Designing a minibinder against a bacterial cytochrome c domain-containing protein

The target is a bacterial cytochrome c domain-containing protein.

Target sequence: MRGRGVGSARRTWWLLSAVAAVGFALPVAAGSSAQAQTPSEASIAAGRRIYLQKADCQACHGWAGDGDKMDSQAPDGANLRTSQLDRDQLIFVIKCGLPGRDMPAFDRLAYTDDRCLGRTRADLQRMGLELFDPGATLQSREVERLTDFLLAKVVGQGSMDRAKCLDFWGEDVEVCSELPQ

Starting binder: DEIEEEAKEIVKKMAEDPDNADEILEKVSDDKKMMNKMLDVVLKLIKEDPPDKFQIYSKILKALKKNGILKQ

Predicted structure:
């Protein structure tokens, strides 16, 4: 016992650990739940601010993302509310834009390395595909937050109505009173 | 050229059945020149075709990325 106290404690500990180990087959393997992580409200709110202000997506896509542009001098943007694009597709379009169309690339490094399907700006020029610069570029983290917002409040959500409007703004704004219930 | 015309035909086939784009691409994914030509064809179609076709071409781009287009 004395001269082997460490050994005895270790054996006892090992046996208890083994039992506990079985008990925590904690499928907490929280790994299962990680794939279901819902973006935080803070991320969604930051994404909304990016959509409406820094990136000014509403200029072409409208505040509701329905293609009813807010700036008459801006190009027409797609109706995002009927879009079936998933997260990876949205991130790609925001970062790499649509060469030859009016959707700019918001990643500052787009077409400077292999990140946009292995193409460079020289490749686009050789193909006659013009890429427009955005009014502001976005960091990857900002694109993630913008995408969180889009998936939560805009993409695939159907026509805007009063309930969705209140949810979009987080408060009762005047424009919501004009929408159908 | 012959590769470009074949790439256009394959892209057209995928556009007609975009949910099967991965299966179609598996049969040619080891041909790096063909895969790159298809990508260029899709990029030009995105410019030339009506905007409502982008959802179709986006599925094709996703399939091209998944099948390793960036490794050529």
């Amino acid at each position: 016992m004395r001269g082997r106290g460490v050994g005895s404690a270790r054996r006892t500990w090992w046996l208890l650990s083994a039992v506990a180990a079985v008990g925590f087959a904690l499928p907490v393997a929280a790994g299962s739940s990680a794939q279901a992580q819902t973006p935080s409200e803070a991320s969604i709110a930051a994404g909304r601010r990016i959509y409406l202000q820094k990136a000014d997506c509403q200029a072409c896509h409208g505040w509701a993302g329905d293609g009813d542009k807010m700036d008459s001098q801006a190009p027409d943007g797609a109706n995002l509310r009927t879009s079936q694009l998933d997260r990876d597709q949205l991130i790609f379009v925001i970062k790499c834009g649509l060469p030859g169309r009016d959707m700019p690339a918001f990643d500052r490094l787009a077409y400077t390395d292999d990140r946009c399907l292995g193409r460079t700006r020289a490749d686009l020029q050789r193909m006659g595909l013009e890429l427009f610069d955005p009014g502001a570029t976005l960091q990857s983290r900002e694109v993630e937050r913008l995408t969180d917002f889009l998936l939560a409040k805009v993409v695939g959500q159907g026509s805007m109505d009063r309930a969705k409007c209140l949810d979009f703004w987080g408060e009762d704004v005047e424009v919501c009173s004009e929408l159908p219930q | 050229d012959e590769i470009e015309e074949e790439a256009k035909e394959i892209v057209k086939k995928m556009a007609e059945d975009p949910d099967n784009a991965d299966e179609i691409l598996e049969k040619v994914s080891d041909d790096k020149k063909m895969m790159n030509k298809m990508l260029d064809v899709v990029l030009k179609l995105i410019k030339e075709d009506p905007p409502d076709k982008f959802q179709i071409y986006s599925k094709i781009l996703k399939a091209l990325k998944k099948n390793g287009i960036l490794k050529q």

Every structure and binding effect here comes from computer prediction, not from measurement.

Round 1 makes the swaps L39V and L70A in the starting binder. L39, in helix 3, lies against target L117 and R119, and loop residue L70 also touches target L117. Predicted affinity is essentially unchanged, so the starting design remains the current lead. V39 keeps the same partners, while A70 has no lasting contact, which suggests the loop's hold on the target adds little.

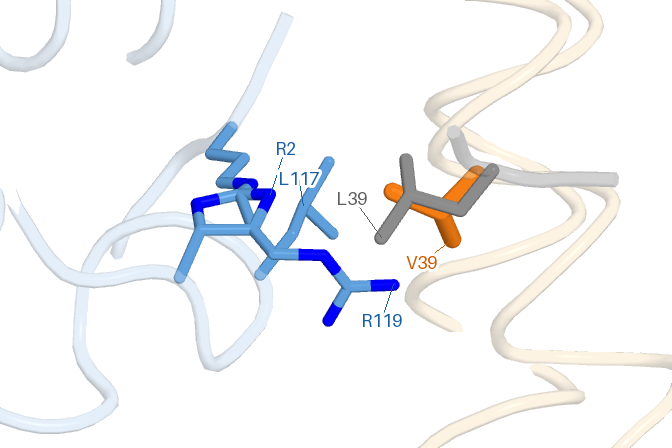
L39V beside target L117 and R119, with the old side chain in gray, the new one in orange and target residues in blue. Dashes in these pictures mark polar contacts in a single prediction; some don't hold up in repeat predictions, and the text doesn't count them.

Round 2 tries D40F and L70V. D40, in helix 3, forms a salt bridge with target R119 and touches target M127, while L70 rests on target L117. The variant scores below the current lead. The binder shifts, with F40 settling among target Y111, L117, R119, L124, M127 and L129, and V70 meeting target F92. The lost salt bridge, and binder K37 ending up near the like charge of target R119, may outweigh the extra packing.

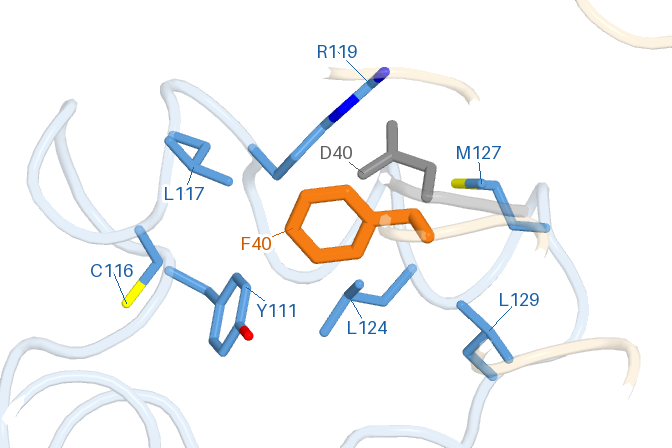
D40F among target Y111, L117, R119, L124, M127 and L129, with the old binder laid onto the new pose.

Round 3 pairs L43Y with K47T, both in helix 3. L43 touches target M127. K47 lies along target G100 and L129, hydrogen bonds to the backbone of target G128, and uses its own backbone to bond to target R101. Predicted affinity is lower. In a shifted pose, Y43 hydrogen bonds to target Y111 and the C116 backbone. T47 keeps the bond to target R101 but loses G128 and L129, probably because threonine lacks lysine's reach. Either swap could be responsible.

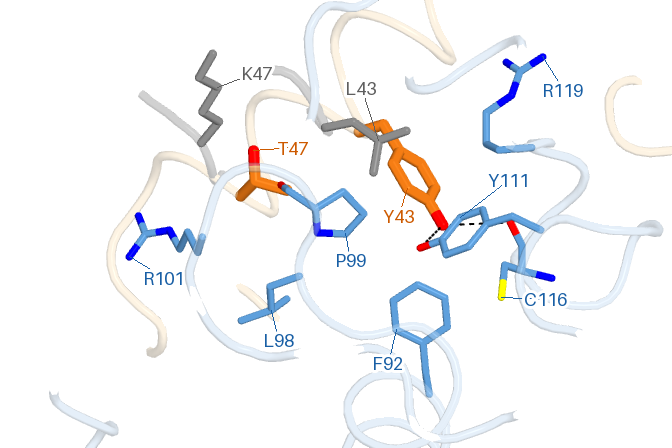
L43Y and K47T with target P99, R101, Y111, C116 and R119.

Round 4 brings L39D and K44M to the same helix, where L39 contacts target L117 and R119, and K44 leans on target M127. This design scores far below the current lead, and no reliable binding arrangement emerges. A plausible cause is the cost of burying aspartate's charge against a leucine, where valine was tolerated, though K44M may contribute.

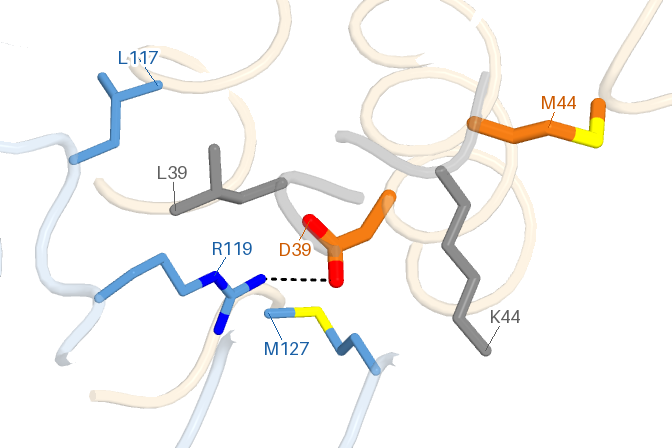
L39D and K44M near target L117, R119 and M127.

Round 5 combines E48H and L61Q. Loop residue E48 only grazes target R101, while L61, in helix 4, sits against target L117. Predicted affinity is much lower, and the binder cannot be placed with confidence. L61Q is the likelier culprit, since it puts a polar amide into a hydrophobic contact, but the swaps are not tested apart.

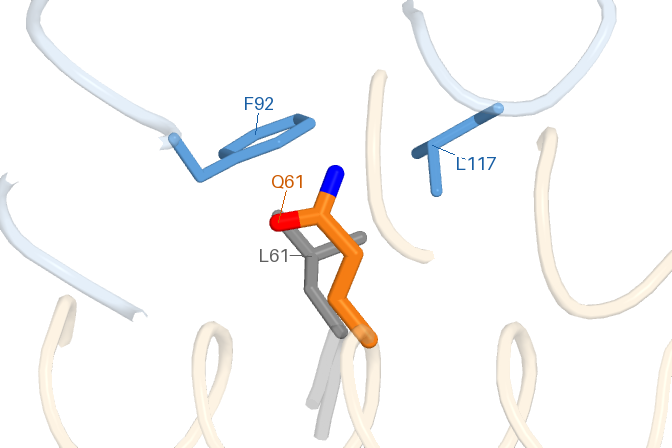
L61Q with target F92 and L117.

Round 6 tests I46R and K59D. I46, in helix 3, touches target L98 and bonds through its backbone to target R101. K59, in helix 4, just brushes target Q89. The result falls far below the current lead, with no trustworthy pose from which to read contacts. Arginine may be a poor match for both the greasy L98 and the positive R101 of the target, and the charge reversal at binder position 59 could add to the damage.

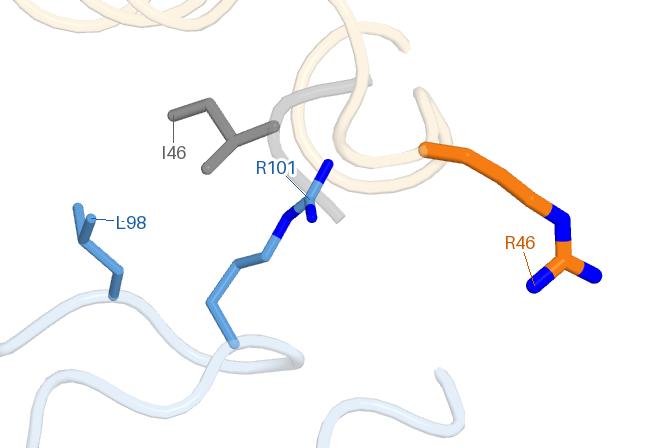
I46R beside target L98 and R101, with the variant laid onto the earlier design's pose.

Round 7 makes a single swap in helix 4, S58L, replacing a serine that hydrogen bonds to target Q89. Predicted affinity is much higher, and this becomes the current lead. L58 nestles against target L85, F92 and V93. Nearby, binder L61 picks up target F92, while binder F54 trades target L85 and V93 for R101. The gain belongs to this swap alone, most likely because covering a hydrophobic patch is worth far more than a hydrogen bond that water can also supply.

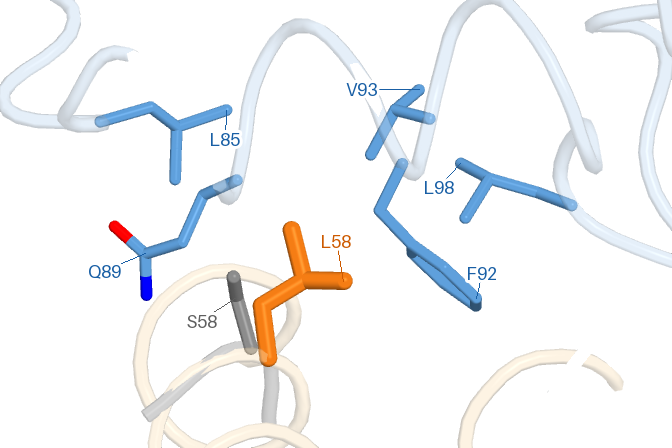
S58L among target L85, Q89, F92, V93 and L98.

Round 8 introduces D40E and Q55E. D40 pairs with target R119 and touches M127. Q55, in helix 4, lies on target Q84 and L85 and hydrogen bonds to the Q84 backbone. The variant scores above the current lead, and both swaps are carried forward. E40 keeps the salt bridge and packing, while E55 keeps the backbone bond and adds a hydrogen bond to target S83. A carboxylate is a good acceptor for a serine hydroxyl, so that bond may explain the gain, although the longer reach at position 40 could also help.

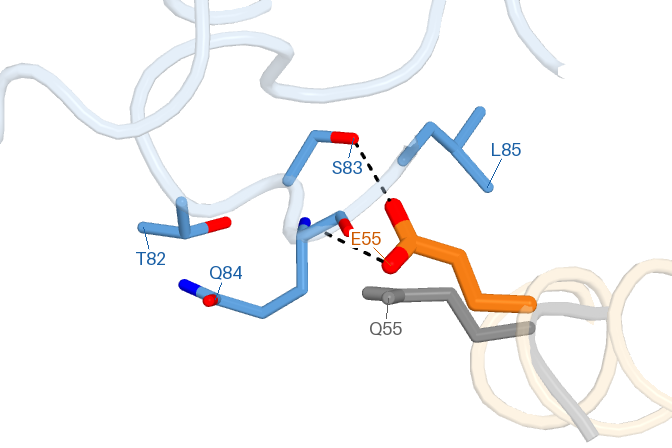
Q55E alongside target T82, S83, Q84 and L85.

Round 9 tries D52E and L61I in helix 4. D52 has no consistent partner, and L61 touches target F92 and L117. The variant scores about level with the current lead and is not kept. E52 stays clear of the interface and I61 meets the same residues as leucine, as might be expected of conservative swaps.

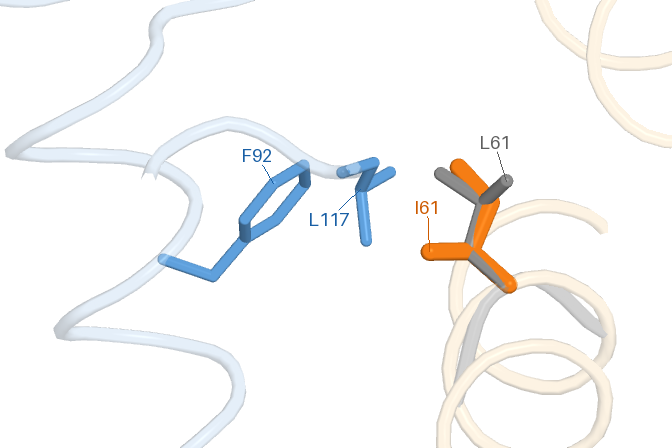
L61I next to target F92 and L117.

Round 10 puts L43F and K47I into helix 3. L43 now rests on target R119, and K47 still engages target G100, R101, G128 and L129. Predicted affinity is far lower, and no dependable pose is found. Isoleucine cannot make lysine's side-chain hydrogen bond, and a ring at position 43 may crowd the interface. As in round 3, an aromatic at 43 comes with a beta-branched residue at 47, so their effects cannot be separated.

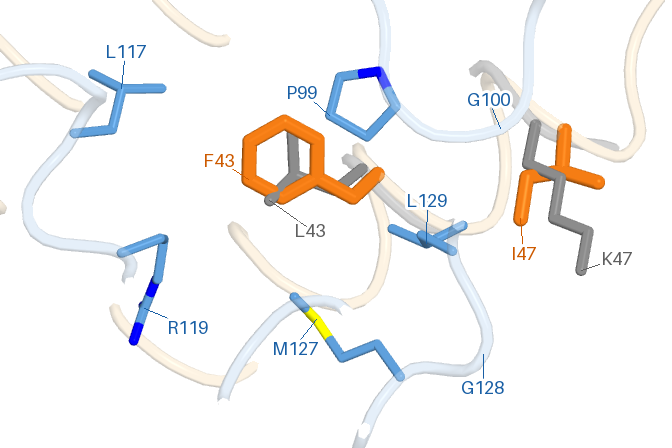
L43F and K47I with target G100, R119, M127, G128 and L129.

Round 11 combines E40Y with L61I. E40 bridges to target R119 and touches M127, while L61 contacts target F92 and L117. Predicted affinity hardly moves, and the current lead stays. Y40 gives up the salt bridge but still lies on target M127, which also gains packing from binder L43 and a backbone hydrogen bond from binder K44. I61 keeps leucine's partners. The salt bridge therefore seems replaceable, perhaps because neighboring contacts compensate.

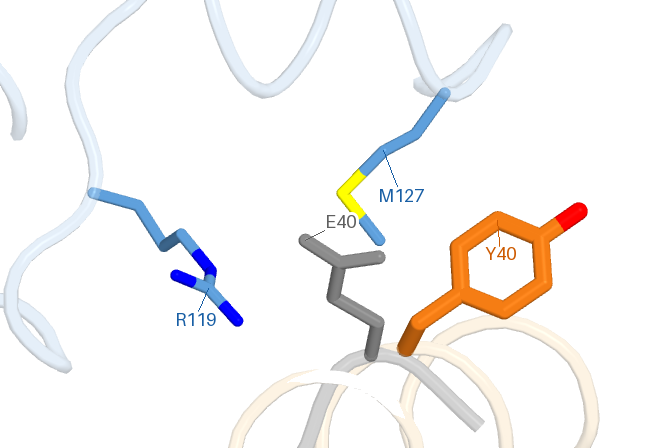
E40Y with target R119 and M127.

Round 12 makes the swaps E40D and E55D. E40 contacts target R119 and M127, and E55 reaches the target loop at S83, Q84 and L85. This pair scores below the current lead. Both aspartates keep the glutamates' interactions, so those contacts do not explain the drop. Glutamate's extra methylene may allow better geometry at one or both sites.

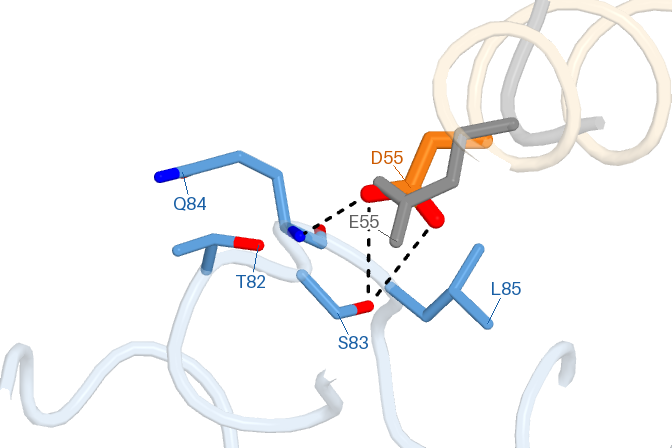
E55D alongside target T82, S83, Q84 and L85.

Round 13 tests K62H and Q72K. K62, in helix 4, forms a salt bridge with target D86 and touches Q89, while the binder's terminal Q72 only skims target D114. Predicted affinity is higher, and the variant takes over as the current lead with both swaps. H62 loses the salt bridge but lies against D88, Q89 and F92 on a target helix, and binder L43 moves onto target P99, M127 and L129. K72 remains peripheral, so the packing of histidine's flat ring is the likelier source of the gain.

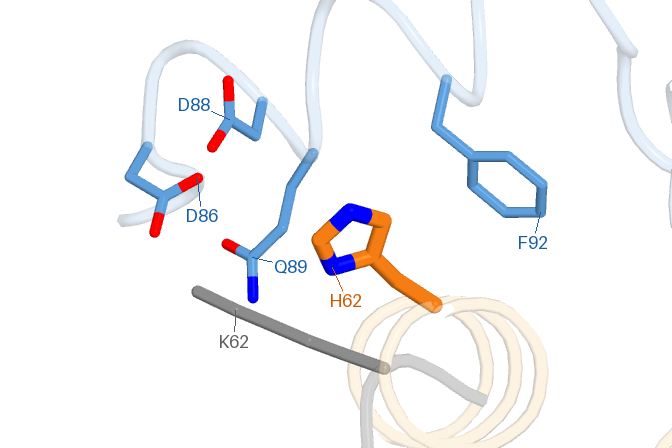
K62H with target D86, D88, Q89 and F92.

Round 14 pairs L58F with H62K. L58 now sits on target F92, V93 and L98, and H62 on target D88, Q89 and F92. The design scores below the current lead. F58 touches target L85, V93 and L98, and K62 restores the bridge to target D86, but neither contacts target F92. Losing that packing may be the cost, with each swap's share unclear.

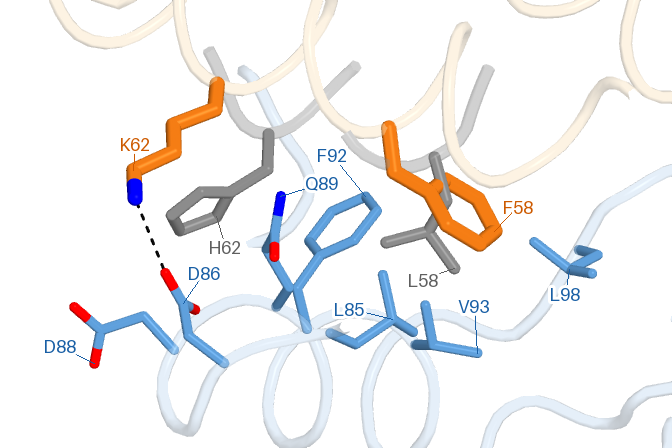
L58F and H62K among target L85, D86, F92, V93 and L98.

Round 15 tries F54W with H62K. F54, in helix 4, lies against target L98 and R101, while H62 covers target D88, Q89 and F92. Predicted affinity comes out lower. W54 keeps phenylalanine's partners, K62 bridges to target D86 while leaving D88 and F92, and binder L43 loses target P99, M127 and L129. H62K is common to this round and the previous one, which makes it a suspect without clearing the larger ring.

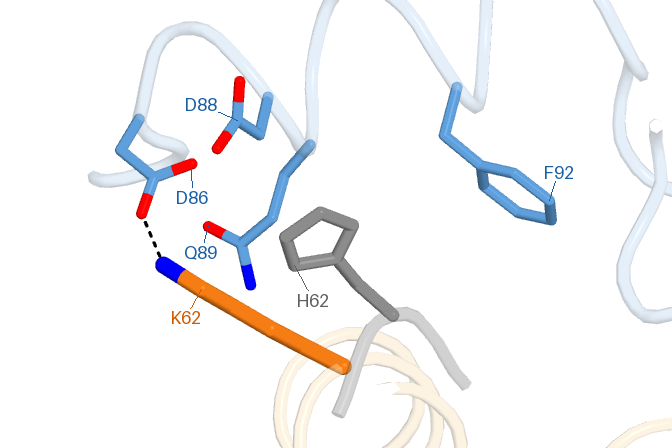
H62K with target D86, D88, Q89 and F92.

Round 16 tests L61I by itself, in a design where L61 touches target F92. It scores below the current lead. I61 contacts target F92 and L117, but binder L43, L58 and K59 lose target P99, L98 and L85, respectively. The paired swaps containing L61I in rounds 9 and 11 were neutral, so its effect may depend on context, with beta branching perhaps fitting less well once H62 is next door.

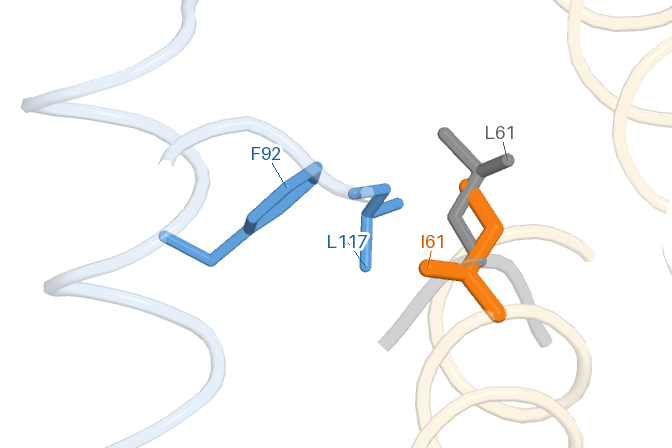
L61I beside target F92 and L117.

Round 17 makes the lone swap H62N, replacing the ring that lies on target D88, Q89 and F92. Predicted affinity is lower. N62 retains only target Q89, and binder K59 slips off target L85. This isolates position 62 and supports the idea that histidine offers packing surface that a small amide cannot match.

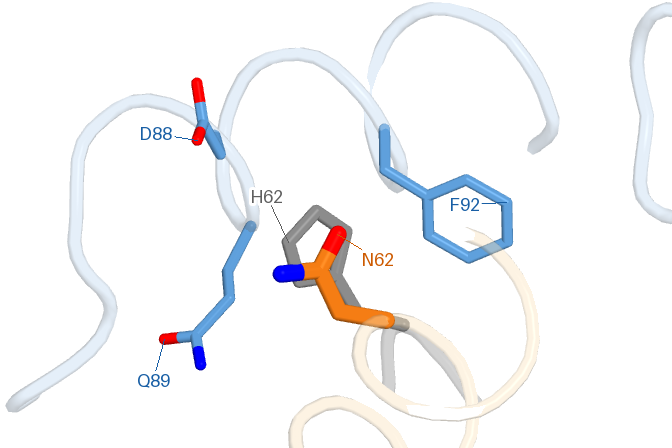
H62N with target D88, Q89 and F92.

Round 18 introduces K47R and K72R. K47 hydrogen bonds to target R101 and G128 and touches L129, while K72 hovers at the edge of target D114 and G118. Predicted affinity is about the same, so the current lead stands. R47 keeps target R101 and L129 and bonds to the M127 backbone instead, while R72 stays marginal. Either long, basic side chain appears able to serve at position 47.

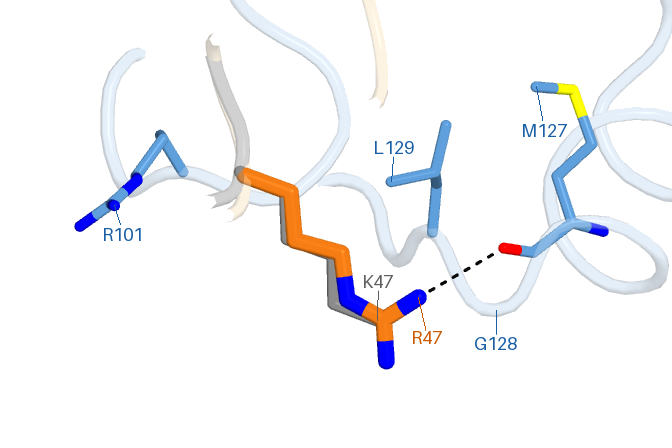
K47R with target R101, M127, G128 and L129.

The best design overall comes from round 13 and carries D40E, Q55E, S58L, K62H and Q72K. Its predicted affinity is much higher than the starting binder's, and its interface is modelled with confidence.

Final binder: DEIEEEAKEIVKKMAEDPDNADEILEKVSDDKKMMNKMLEVVLKLIKEDPPDKFEIYLKILHALKKNGILKK

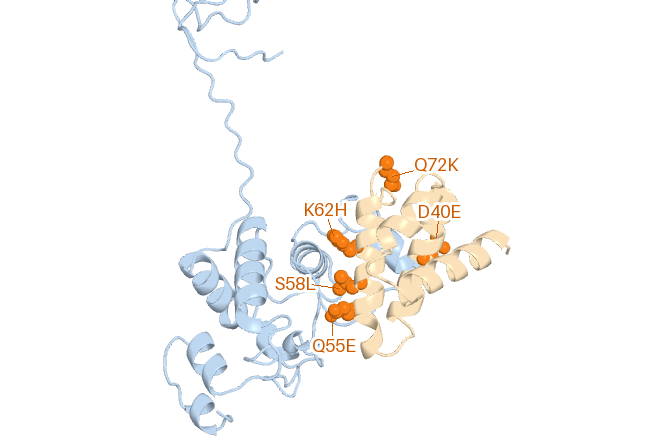
The whole final complex, with the target in pale blue, the binder in pale orange and side chains that differ from the start as orange spheres.

Above all, the predictions favor a binder whose helix 4 covers the target's hydrophobic patch around F92, V93 and L98. Leucine at 58 has the clearest support, flanked by phenylalanine at 54 and leucine at 61. Position 62 does best with histidine lying against the target helix, and position 55 with glutamate hydrogen bonding to the target's S83 to L85 loop.

On helix 3, the favored designs keep aliphatic residues at 39, 43 and 46, glutamate at 40 against target M127, and a long hydrogen bond donor at 47 reaching the target backbone around G128. The binder's backbone at 46, 47 and 49 holds target R101.

The predictions argue against charge at 39 or 46, a polar residue at 61, and an aromatic at 43 combined with a beta-branched residue at 47, though all of those warnings come from paired swaps. Shortening the glutamates at 40 and 55 together is also disfavored, as is isoleucine at 61 or asparagine at 62 in the final design.